# A helical minibinder against a methionine-rich site

A shallow, helical surface that mixes methionines with charged residues poses an awkward chemical problem. Methionine is nonpolar and flexible, offering area to bury but little fixed shape, while the acids and bases around it are costly to strip of water unless they find a partner. The viral A-type inclusion protein from Arsenicibacter rosenii presents such a site.

Target sequence: MLLAFTACQSKTEQHEHHHGGAAKVVAEIDSVGQLEQEILAIHDSIMPQMSELMRLKKTVSAKIEATKDEAVKKGGLAVSGELEQADQAMMSWMNQYNGDTLKKLQPAQAMAYLRDQHGKVTEMRRTMHTSIDHAKAYVQP

The starting design was a three-helix minibinder of 91 residues that could not be placed on the target with confidence.

Starting binder sequence: DPLLAAVMAAGGSPELLEMYRQIKSPRDTRRHIRRVLRLLRENRRELAATAAEFAATSDRGERASDRQDMRAYRFFIAWLQFRLARLRRQL

Co-folded model of the target and the binder:
């Protein structure tokens, strides 16, 4: 029972002296979970725009097909490319986001992971807003 | 604030600290649940409309586009259902 003696000694002192340490680790896990929820909430707040984006892709495509003006057609193709990139960024983020990765990380590493994911979600939101705004401007008469 | 100190010790950025300061009350969680439920209804309506369009058209290009859209709506619905379950557990 060598492991038990060492574990008991360290475990007892760590539990008693590090009871605040165990509470700190639990608090850090709570913070990670709460920040993950915030990142997911940002993503969920973008979802209404995704439906609009999908409708705009069709409207832009229709205008491209209907126009005989080469400048309008070229502008439409550029806007259509932006909408497709935003669509793919959304789908790619949703596919690559991995709660299992988060669970495998120590709290400091988990915070770094969430910081990276927050940047990605924020950039995705910016790309979504920009592509939709450009598409709305393009489809106006 | 012991939780704020833990976030800083874990390397939290100012952006993550601001998100933490918006820690959700039960009232905020219920508001978020209502938003997710609205999105679920909207995406289910769009899926149904797209499925009807797919069934009504014989144009292969339109059918391929509709099929892609249906896959996207099904994926969004599944994600929103996952989100709803997690939000409800926070209450």
């Amino acid at each position: 029972m060598l492991l038990a003696f060492t574990a008991c000694q360290s475990k007892t002192e760590q539990h008693e002296h590090h009871h605040g340490g165990a509470a700190k680790v639990v608090a850090e896990i709570d913070s990670v979970g709460q920040l993950e929820q915030e990142i997911l909430a940002i993503h969920d707040s973008i979802m209404p725009q995704m439906s609009e984006l999908m409708r705009l892709k069709k409207t832009v495509s229709a205008k491209i097909e209907a126009t005989k003006d080469e400048a309008v057609k070229k502008g439409g193709l550029a806007v259509s490319g932006e909408l497709e990139q935003a669509d793919q960024a959304m789908m790619s983020w949703m596919n690559q986001y991995n709660g299992d990765t988060l669970k495998k990380l120590q709290p400091a590493q988990a915070m770094a992971y969430l910081r990276d994911q927050h940047g990605k979600v924020t950039e995705m939101r910016r790309t979504m807003h920009t592509s939709i705004d450009h598409a709305k401007a393009y489809v106006q008469p | 604030d012991p939780l704020l100190a833990a976030v800083m010790a874990a390397g939290g950025s100012p952006e993550l600290l601001e998100m933490y300061r918006q820690i959700k009350s039960p009232r905020d969680t219920r508001r978020h649940i209502r938003r997710v439920l609205r999105l679920l209804r909207e995406n289910r309506r769009e899926l149904a409309a797209t499925a009807a369009e797919f069934a009504a058209t014989s144009d292969r290009g339109e059918r391929a586009s509709d099929r892609q859209d249906m896959r996207a709506y099904r994926f969004f619905i599944a994600w929103l259902q996952f989100r709803l379950a997690r939000l409800r557990r926070q209450l």

All structures and changes in binding were computed, with none measured by experiment. A script chose the mutations, and each variant was made from and compared with the best design up to that point, called the working design. Mutations always refer to the binder.

## Helix 3 and the surrounding scaffold

The variant E15A/Y20F/A72N/R86L was predicted to bind about as well as the starting design and was not kept. It removed a charge and a hydroxyl group from helix 2, while on helix 3 it added an amide and replaced an arginine with leucine. Neither sequence had a reliable position on the target, so there were no contacts from which to explain the result.

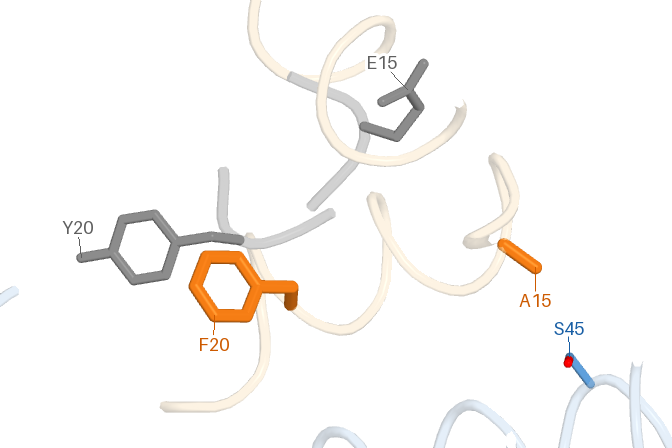
Y20F and E15A are shown with target S45, the old binder laid onto the new pose, with old side chains in gray, new ones in orange and the target residue in blue. The close-ups each come from a single predicted structure, whose polar contacts are dashed; the description keeps to bonds found in a majority of the models.

Q68K, on helix 3, was predicted to bind better and became the working design. The binder now took up a defined position, in which its K68 formed a salt bridge with target E84 despite lying near the like charge of target K57. Lysine can pair with a carboxylate in a way that neutral glutamine cannot, and that attraction plausibly outweighed the nearby repulsion and helped locate the helix.

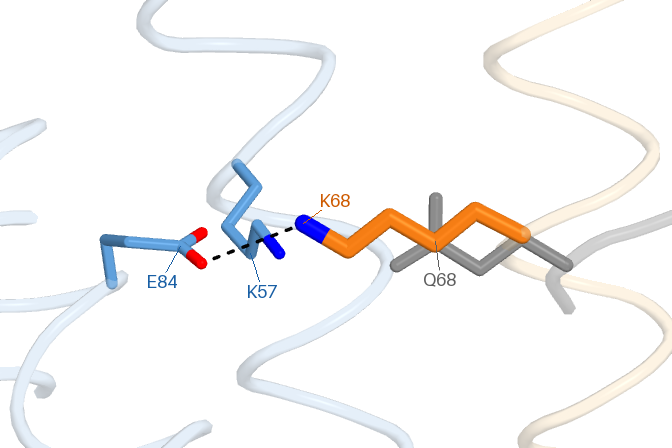
The Q68K mutation is shown with target K57 and E84.

With L80P, the design was predicted to bind worse, and leucine stayed. Binder L80 had rested against target M47, whereas the variant could no longer be placed reliably. Proline lacks the amide hydrogen needed for a helical hydrogen bond, so the mutation probably distorted helix 3 as well as removing a nonpolar partner for the methionine.

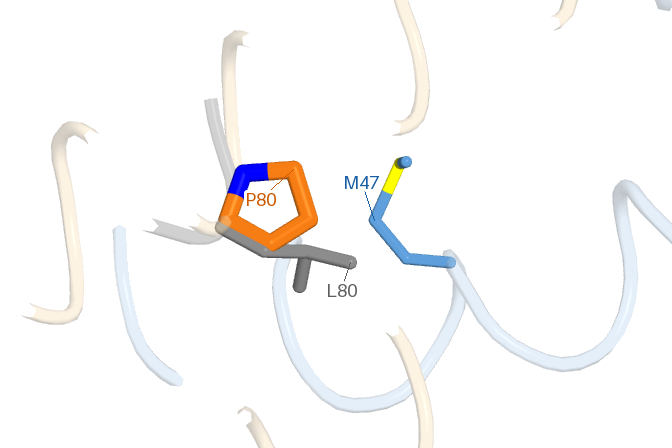
The L80P mutation is shown with target M47.

R83P, one turn farther along, was predicted to bind far worse and was discarded. The arginine had lain against target L40 and D44 and formed a salt bridge with the latter, a role suited to its long aliphatic stem and charged tip. No dependable complex emerged with proline. The lost ion pair and a disturbed helix were both likely costs, but this substitution could not separate them.

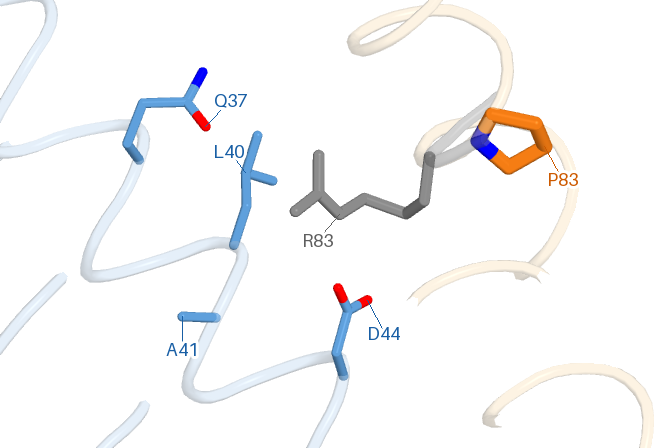
The R83P mutation is shown with target Q37, L40, A41 and D44.

The combination L3Y/F75L/R83T/Q90I was also predicted to bind far worse and was dropped. In the working design, binder L3 had grazed target V25, binder F75 had covered target M91, M94 and N95, binder R83 had paired with target D44, and binder Q90 had met target Q37. The variant's placement was uncertain. Losing the aromatic ring or the arginine's charge could have been responsible, although no single mutation could be blamed.

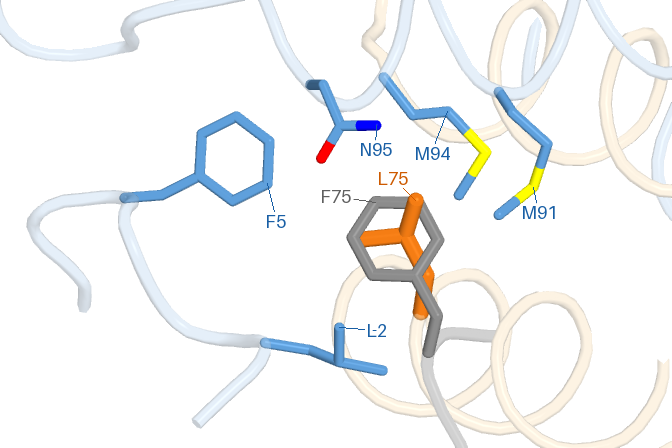
F75L is shown with target L2, F5, M91, M94 and N95, the variant laid onto the earlier design's pose.

## The polar flanks of the interface

D69N/A78G was predicted to bind better, and both helix 3 mutations were carried forward. Binder D69 had touched target M54 and formed a salt bridge with target K58. Asparagine kept the methionine contact and gave up the bridge, while position 78 made no lasting contact as either alanine or glycine.

The binder also shifted. Its R35 gained packing and a salt bridge with target D44, and its Y20 moved from target L35 to V26. A backbone hydrogen bond from binder G11 to target R115 was lost, as was the contact of binder H32 with target A41. A neutral amide may have been easier to bury beside methionine than a carboxylate, or the benefit may have come from the new position; the two mutations were not tested apart.

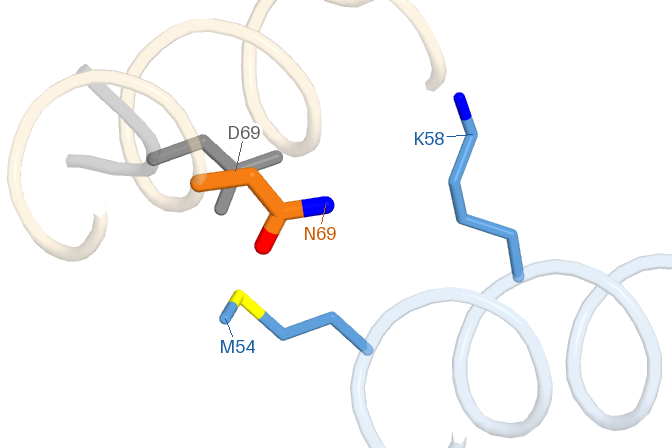
The D69N mutation is shown with target M54 and K58.

R35S, on helix 2, gave a variant predicted to bind far worse, so arginine was retained. The short, neutral serine kept neither the packing nor the salt bridge with target D44. The binder moved, separating its Y20, L39 and A72 from target V26, D44 and M54, respectively. New contacts of binder A10, L16 and M19 with target M111, H118 and I42 did not compensate. Because this mutation stood alone, it suggested that the arginine anchored helix 2 to the site.

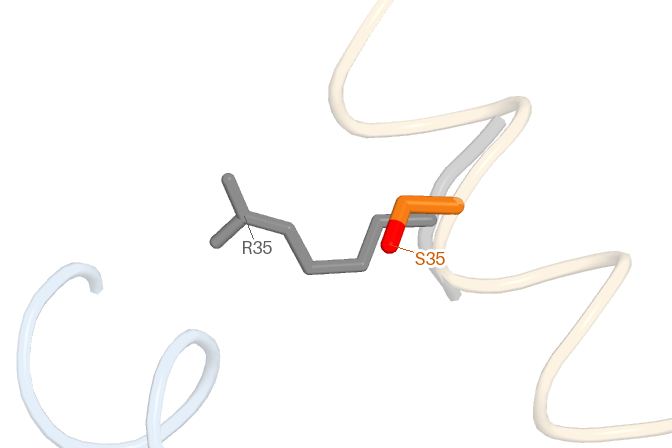
The R35S mutation is shown with the old binder laid onto the new pose and no target residue close enough to draw.

The variant T50A/S65T/N69D/F75A was predicted to bind far worse and was set aside. Alanine at binder position 75 only brushed target M91 and M94, where phenylalanine had packed against both and against N95. The restored binder D69 still touched target M54 but did not recover its bridge to target K58. Binder position 65 lost a faint contact with that lysine, and position 50 stayed out of the interface.

As the binder shifted, its R35 parted from target D44 and its Y20 from target V26, although hydrogen bonds appeared from binder H32 to target D44 and from binder W79 to target H43. The missing ring and the broken arginine bridge were plausible causes of the decline.

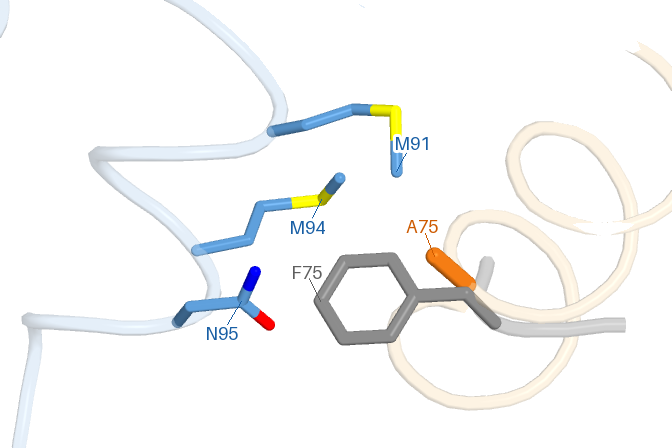
The F75A mutation is shown with target M91, M94 and N95.

E46N/Y73R was likewise predicted to bind far worse and was not adopted. Binder E46, on helix 2, had lain against target S51 and paired with target R55, while binder Y73, on helix 3, had covered target M54. The variant had no well-defined binding position. Together the mutations removed a negative charge and added a positive one opposite a basic stretch of the target, which probably made the surfaces less compatible.

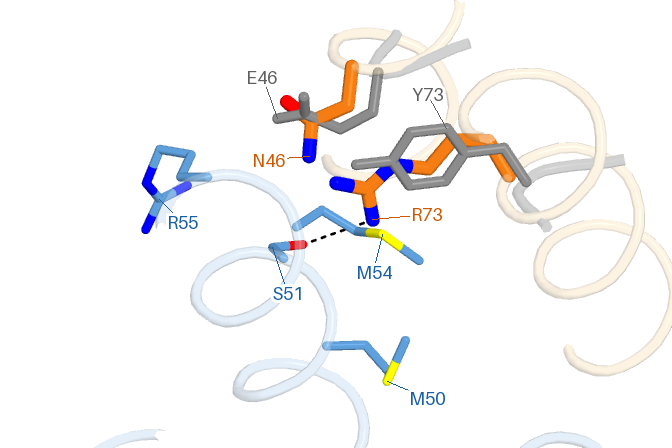
Y73R and E46N are shown with target M50, S51, M54 and R55.

## The methionine patch and its rim

With A6N/F75W, the binder was predicted to bind far worse, and the working design stood. Binder A6, on helix 1, had made no persistent contact, whereas F75 had sat on target M91, M94 and N95. The variant could not be positioned with confidence. Tryptophan may have been too bulky here, just as leucine and alanine may have covered too little, but all three replacements came with other mutations.

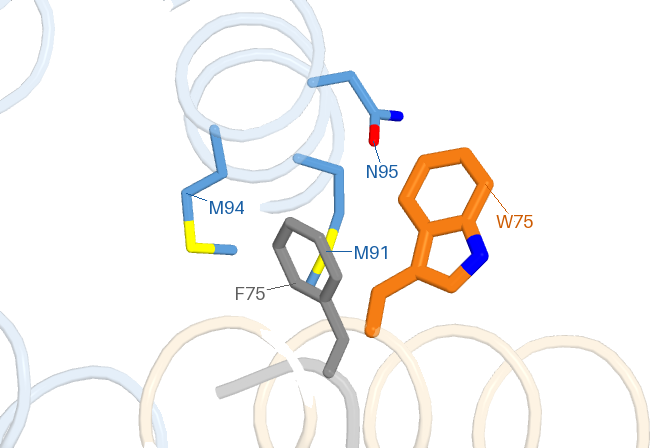
The F75W mutation is shown with target M91, M94 and N95.

A9S/A10N/K68G/R86A was predicted to bind worse and was rejected. Binder positions 9 and 10 had no stable contacts before or after. Binder K68 by now lay near target K57 without its earlier salt bridge, and binder R86 only skimmed target E36 and G99. Neither replacement engaged the target, and a shift separated binder Y20 from target V26. These modest losses explained the result poorly, although glycine may also have loosened helix 3.

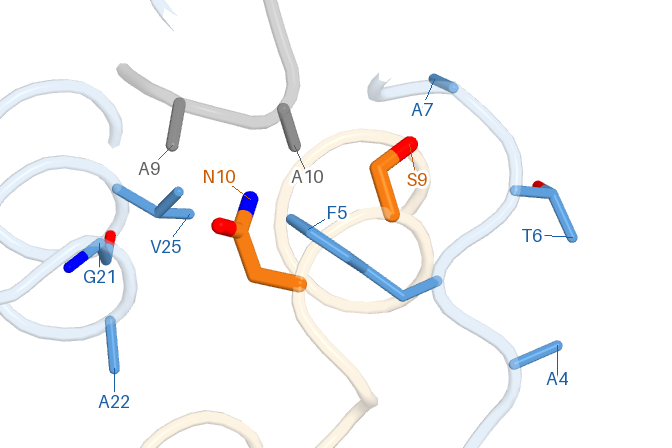
A10N and A9S are shown with target A4, F5, T6, A7, G21, A22 and V25, the old binder laid onto the new pose.

Predicted binding was essentially unchanged by K24A/A72F, which was not carried forward. Binder position 24 remained free of regular contact. At position 72, alanine had touched target M54, and phenylalanine reached target D87 and M91 as well, but the binder moved and its Y20 left target V26. The ring was apparently tolerated, its extra packing perhaps offset by the displacement.

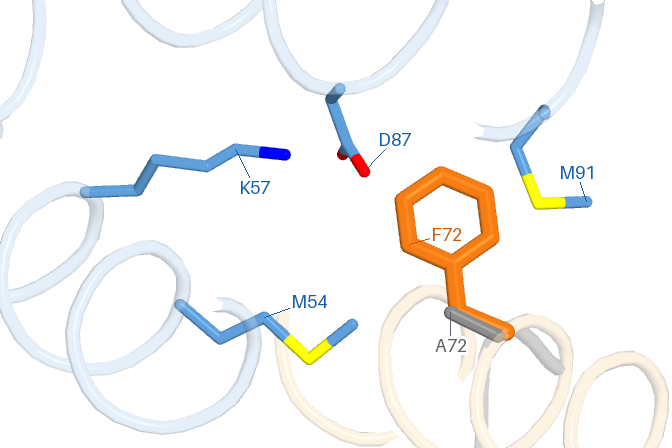
The A72F mutation is shown with target M54, K57, D87 and M91.

The single mutation F76M was predicted to bind better and entered the working design. Binder F76 had occupied the middle of the patch, among target M47, M50, M54, M91 and M94. Methionine kept these partners except for M54, and binder A72 also eased away from that residue. The gain therefore did not come from reaching more residues. A flexible thioether chain may have fitted among the target's methionines with less strain than a rigid ring.

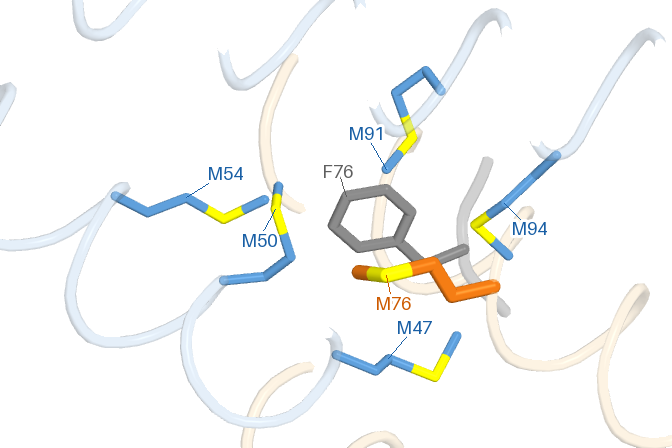
The F76M mutation is shown with target M47, M50, M54, M91 and M94.

L16G/E53R/S65T/A72V was predicted to bind far worse, and none of it was kept. On helix 2, glycine removed the contact of binder L16 with target V26, and E53R turned a salt bridge with target K58 into an encounter between like charges. On helix 3, binder T65 packed against target K58 and binder V72 against target M54 and M91, firming up marginal contacts. The binder shifted, and its H32 lost its packing against target Q37. The charge reversal and the glycine seemed the likeliest liabilities, though neither was isolated.

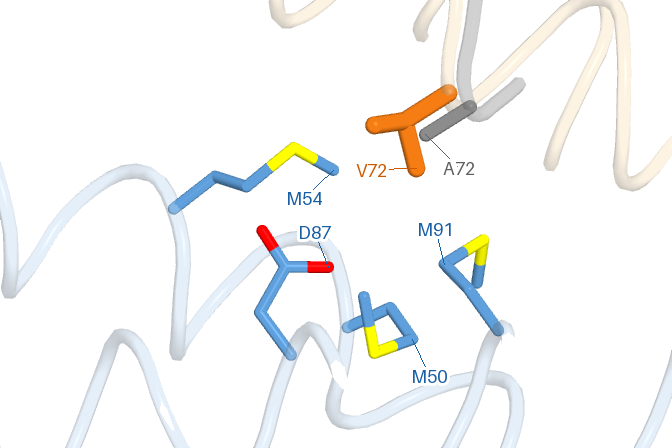
The A72V mutation is shown with target M50, M54, D87 and M91.

N69K alone was predicted to bind far worse, so asparagine remained. Binder N69 had rested on target M54, and with lysine no reliable arrangement was found. Repulsion from target K58, once the partner of aspartate at this position, was a reasonable explanation. Yet aspartate had not fared better than asparagine in the combinations tried, which suggested that a compact, neutral side chain suited this boundary between methionines and basic residues.

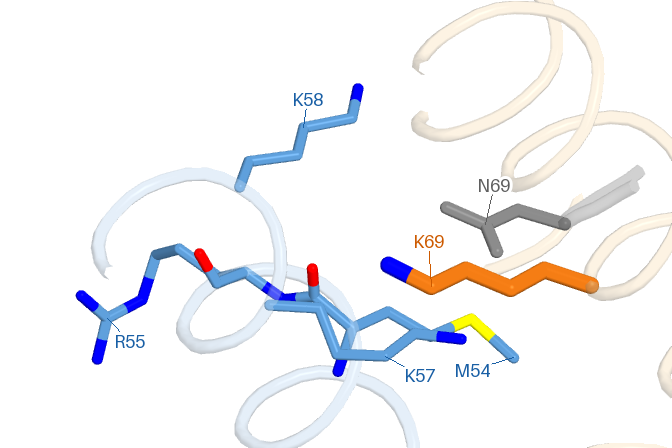
N69K is shown with target M54, R55, K57 and K58, the variant laid onto the earlier design's pose.

## The outer contacts of helices 1 and 2

L3P was predicted to bind neither better nor worse and was not retained. Binder L3 had touched target I29 and P107, and proline kept only I29 as the binder shifted. The first turn of a helix accommodates proline much more readily than later turns do, which may explain the contrast with binder positions 80 and 83.

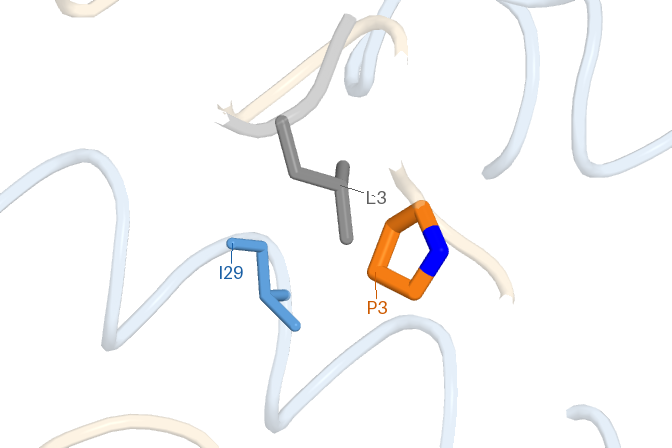
L3P is shown with target I29, the old binder laid onto the new pose.

H32Q/F54Y left predicted binding about the same, and the working design did not change. Binder H32 had packed against target Q37 and formed a hydrogen bond with it, whereas glutamine made only glancing contact. Binder position 54 did not engage the target with either ring. The hydrogen bond thus seemed dispensable, as is common where water can take a polar partner's place.

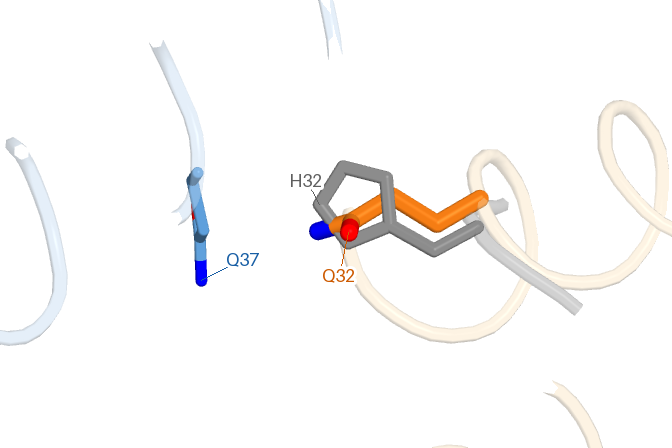
The H32Q mutation is shown with target Q37.

The variant S25K/H32Q/E42M/F82K was predicted to bind better and became the working design. Binder E42 had scarcely reached target P48, whereas methionine packed against its nonpolar ring. Binder Q32 traded the histidine's hydrogen bond for light contact with target Q37 and L40. Neither new lysine held a contact, although binder F82 had grazed target D100.

The accompanying shift cost binder L3 its packing against target I29, and binder R86 its salt bridge with target E36 and its contact with target G99. E42M offered the most direct explanation for the gain, particularly as H32Q had appeared in a neutral variant, but it was never tested alone.

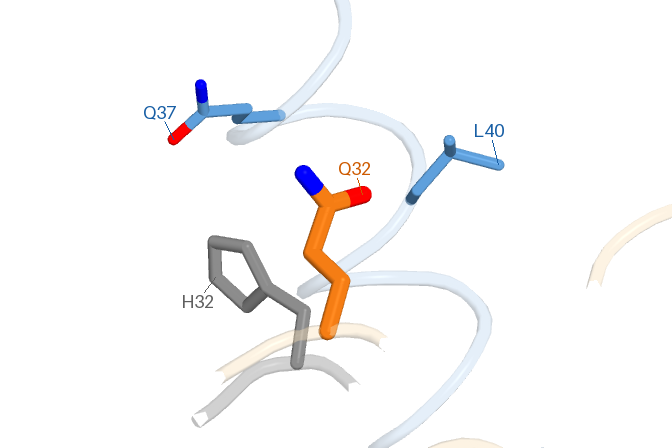
The H32Q mutation is shown with target Q37 and L40.

## The interface as a whole

This last variant was the best overall and was predicted to bind far better than the starting design, with a confidently modelled interface. It carried S25K/H32Q/E42M/Q68K/D69N/F76M/A78G/F82K.

Final binder sequence: DPLLAAVMAAGGSPELLEMYRQIKKPRDTRRQIRRVLRLLRMNRRELAATAAEFAATSDRGERASDRKNMRAYRFMIGWLQKRLARLRRQL

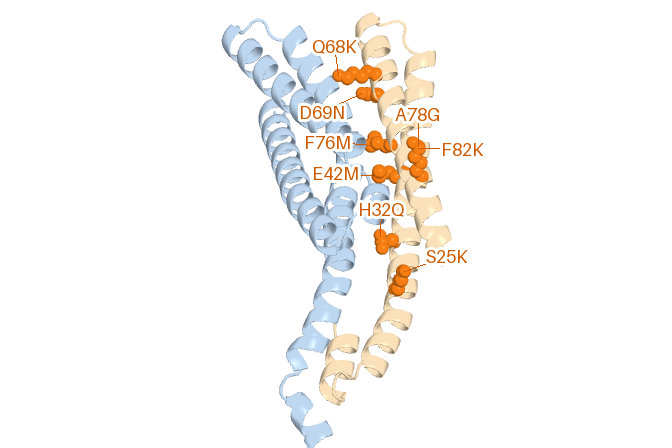
The whole final complex is shown with the target in pale blue, the binder in pale orange and side chains that differ from the start as orange spheres.

The predictions favored a nonpolar face on helix 3 laid across the target's methionines. At its center, a flexible M76 met target M47, M50, M91 and M94. Around it, binder F75 covered target M91, M94 and N95, binder Y73 met target S51 and M54, and binder L80 met target M47, while a small A72 sufficed against target M91. Binder W79, which was never varied, packed against target H43, W93 and M94 and formed a hydrogen bond to that methionine's backbone. On helix 2, binder L39 and M42 extended the nonpolar surface over target P48.

Around this core, the predictions favored complementary charges: binder arginines at 35 and 83 for target D44, binder K68 for target E84, binder E46 for target R55, and binder E53 and D66 for target K58. Single mutations supported R35 and K68 most directly. A neutral amide suited binder position 69, and binder D28 supplied a hydrogen bond to target Q37.

The predictions disfavored shortening binder R35 to serine, placing proline within helix 3, and putting lysine at binder position 69. With less certainty, because the mutations came in groups, they also argued against positive charge at binder positions 53 and 73 and against a smaller or larger side chain in place of F75.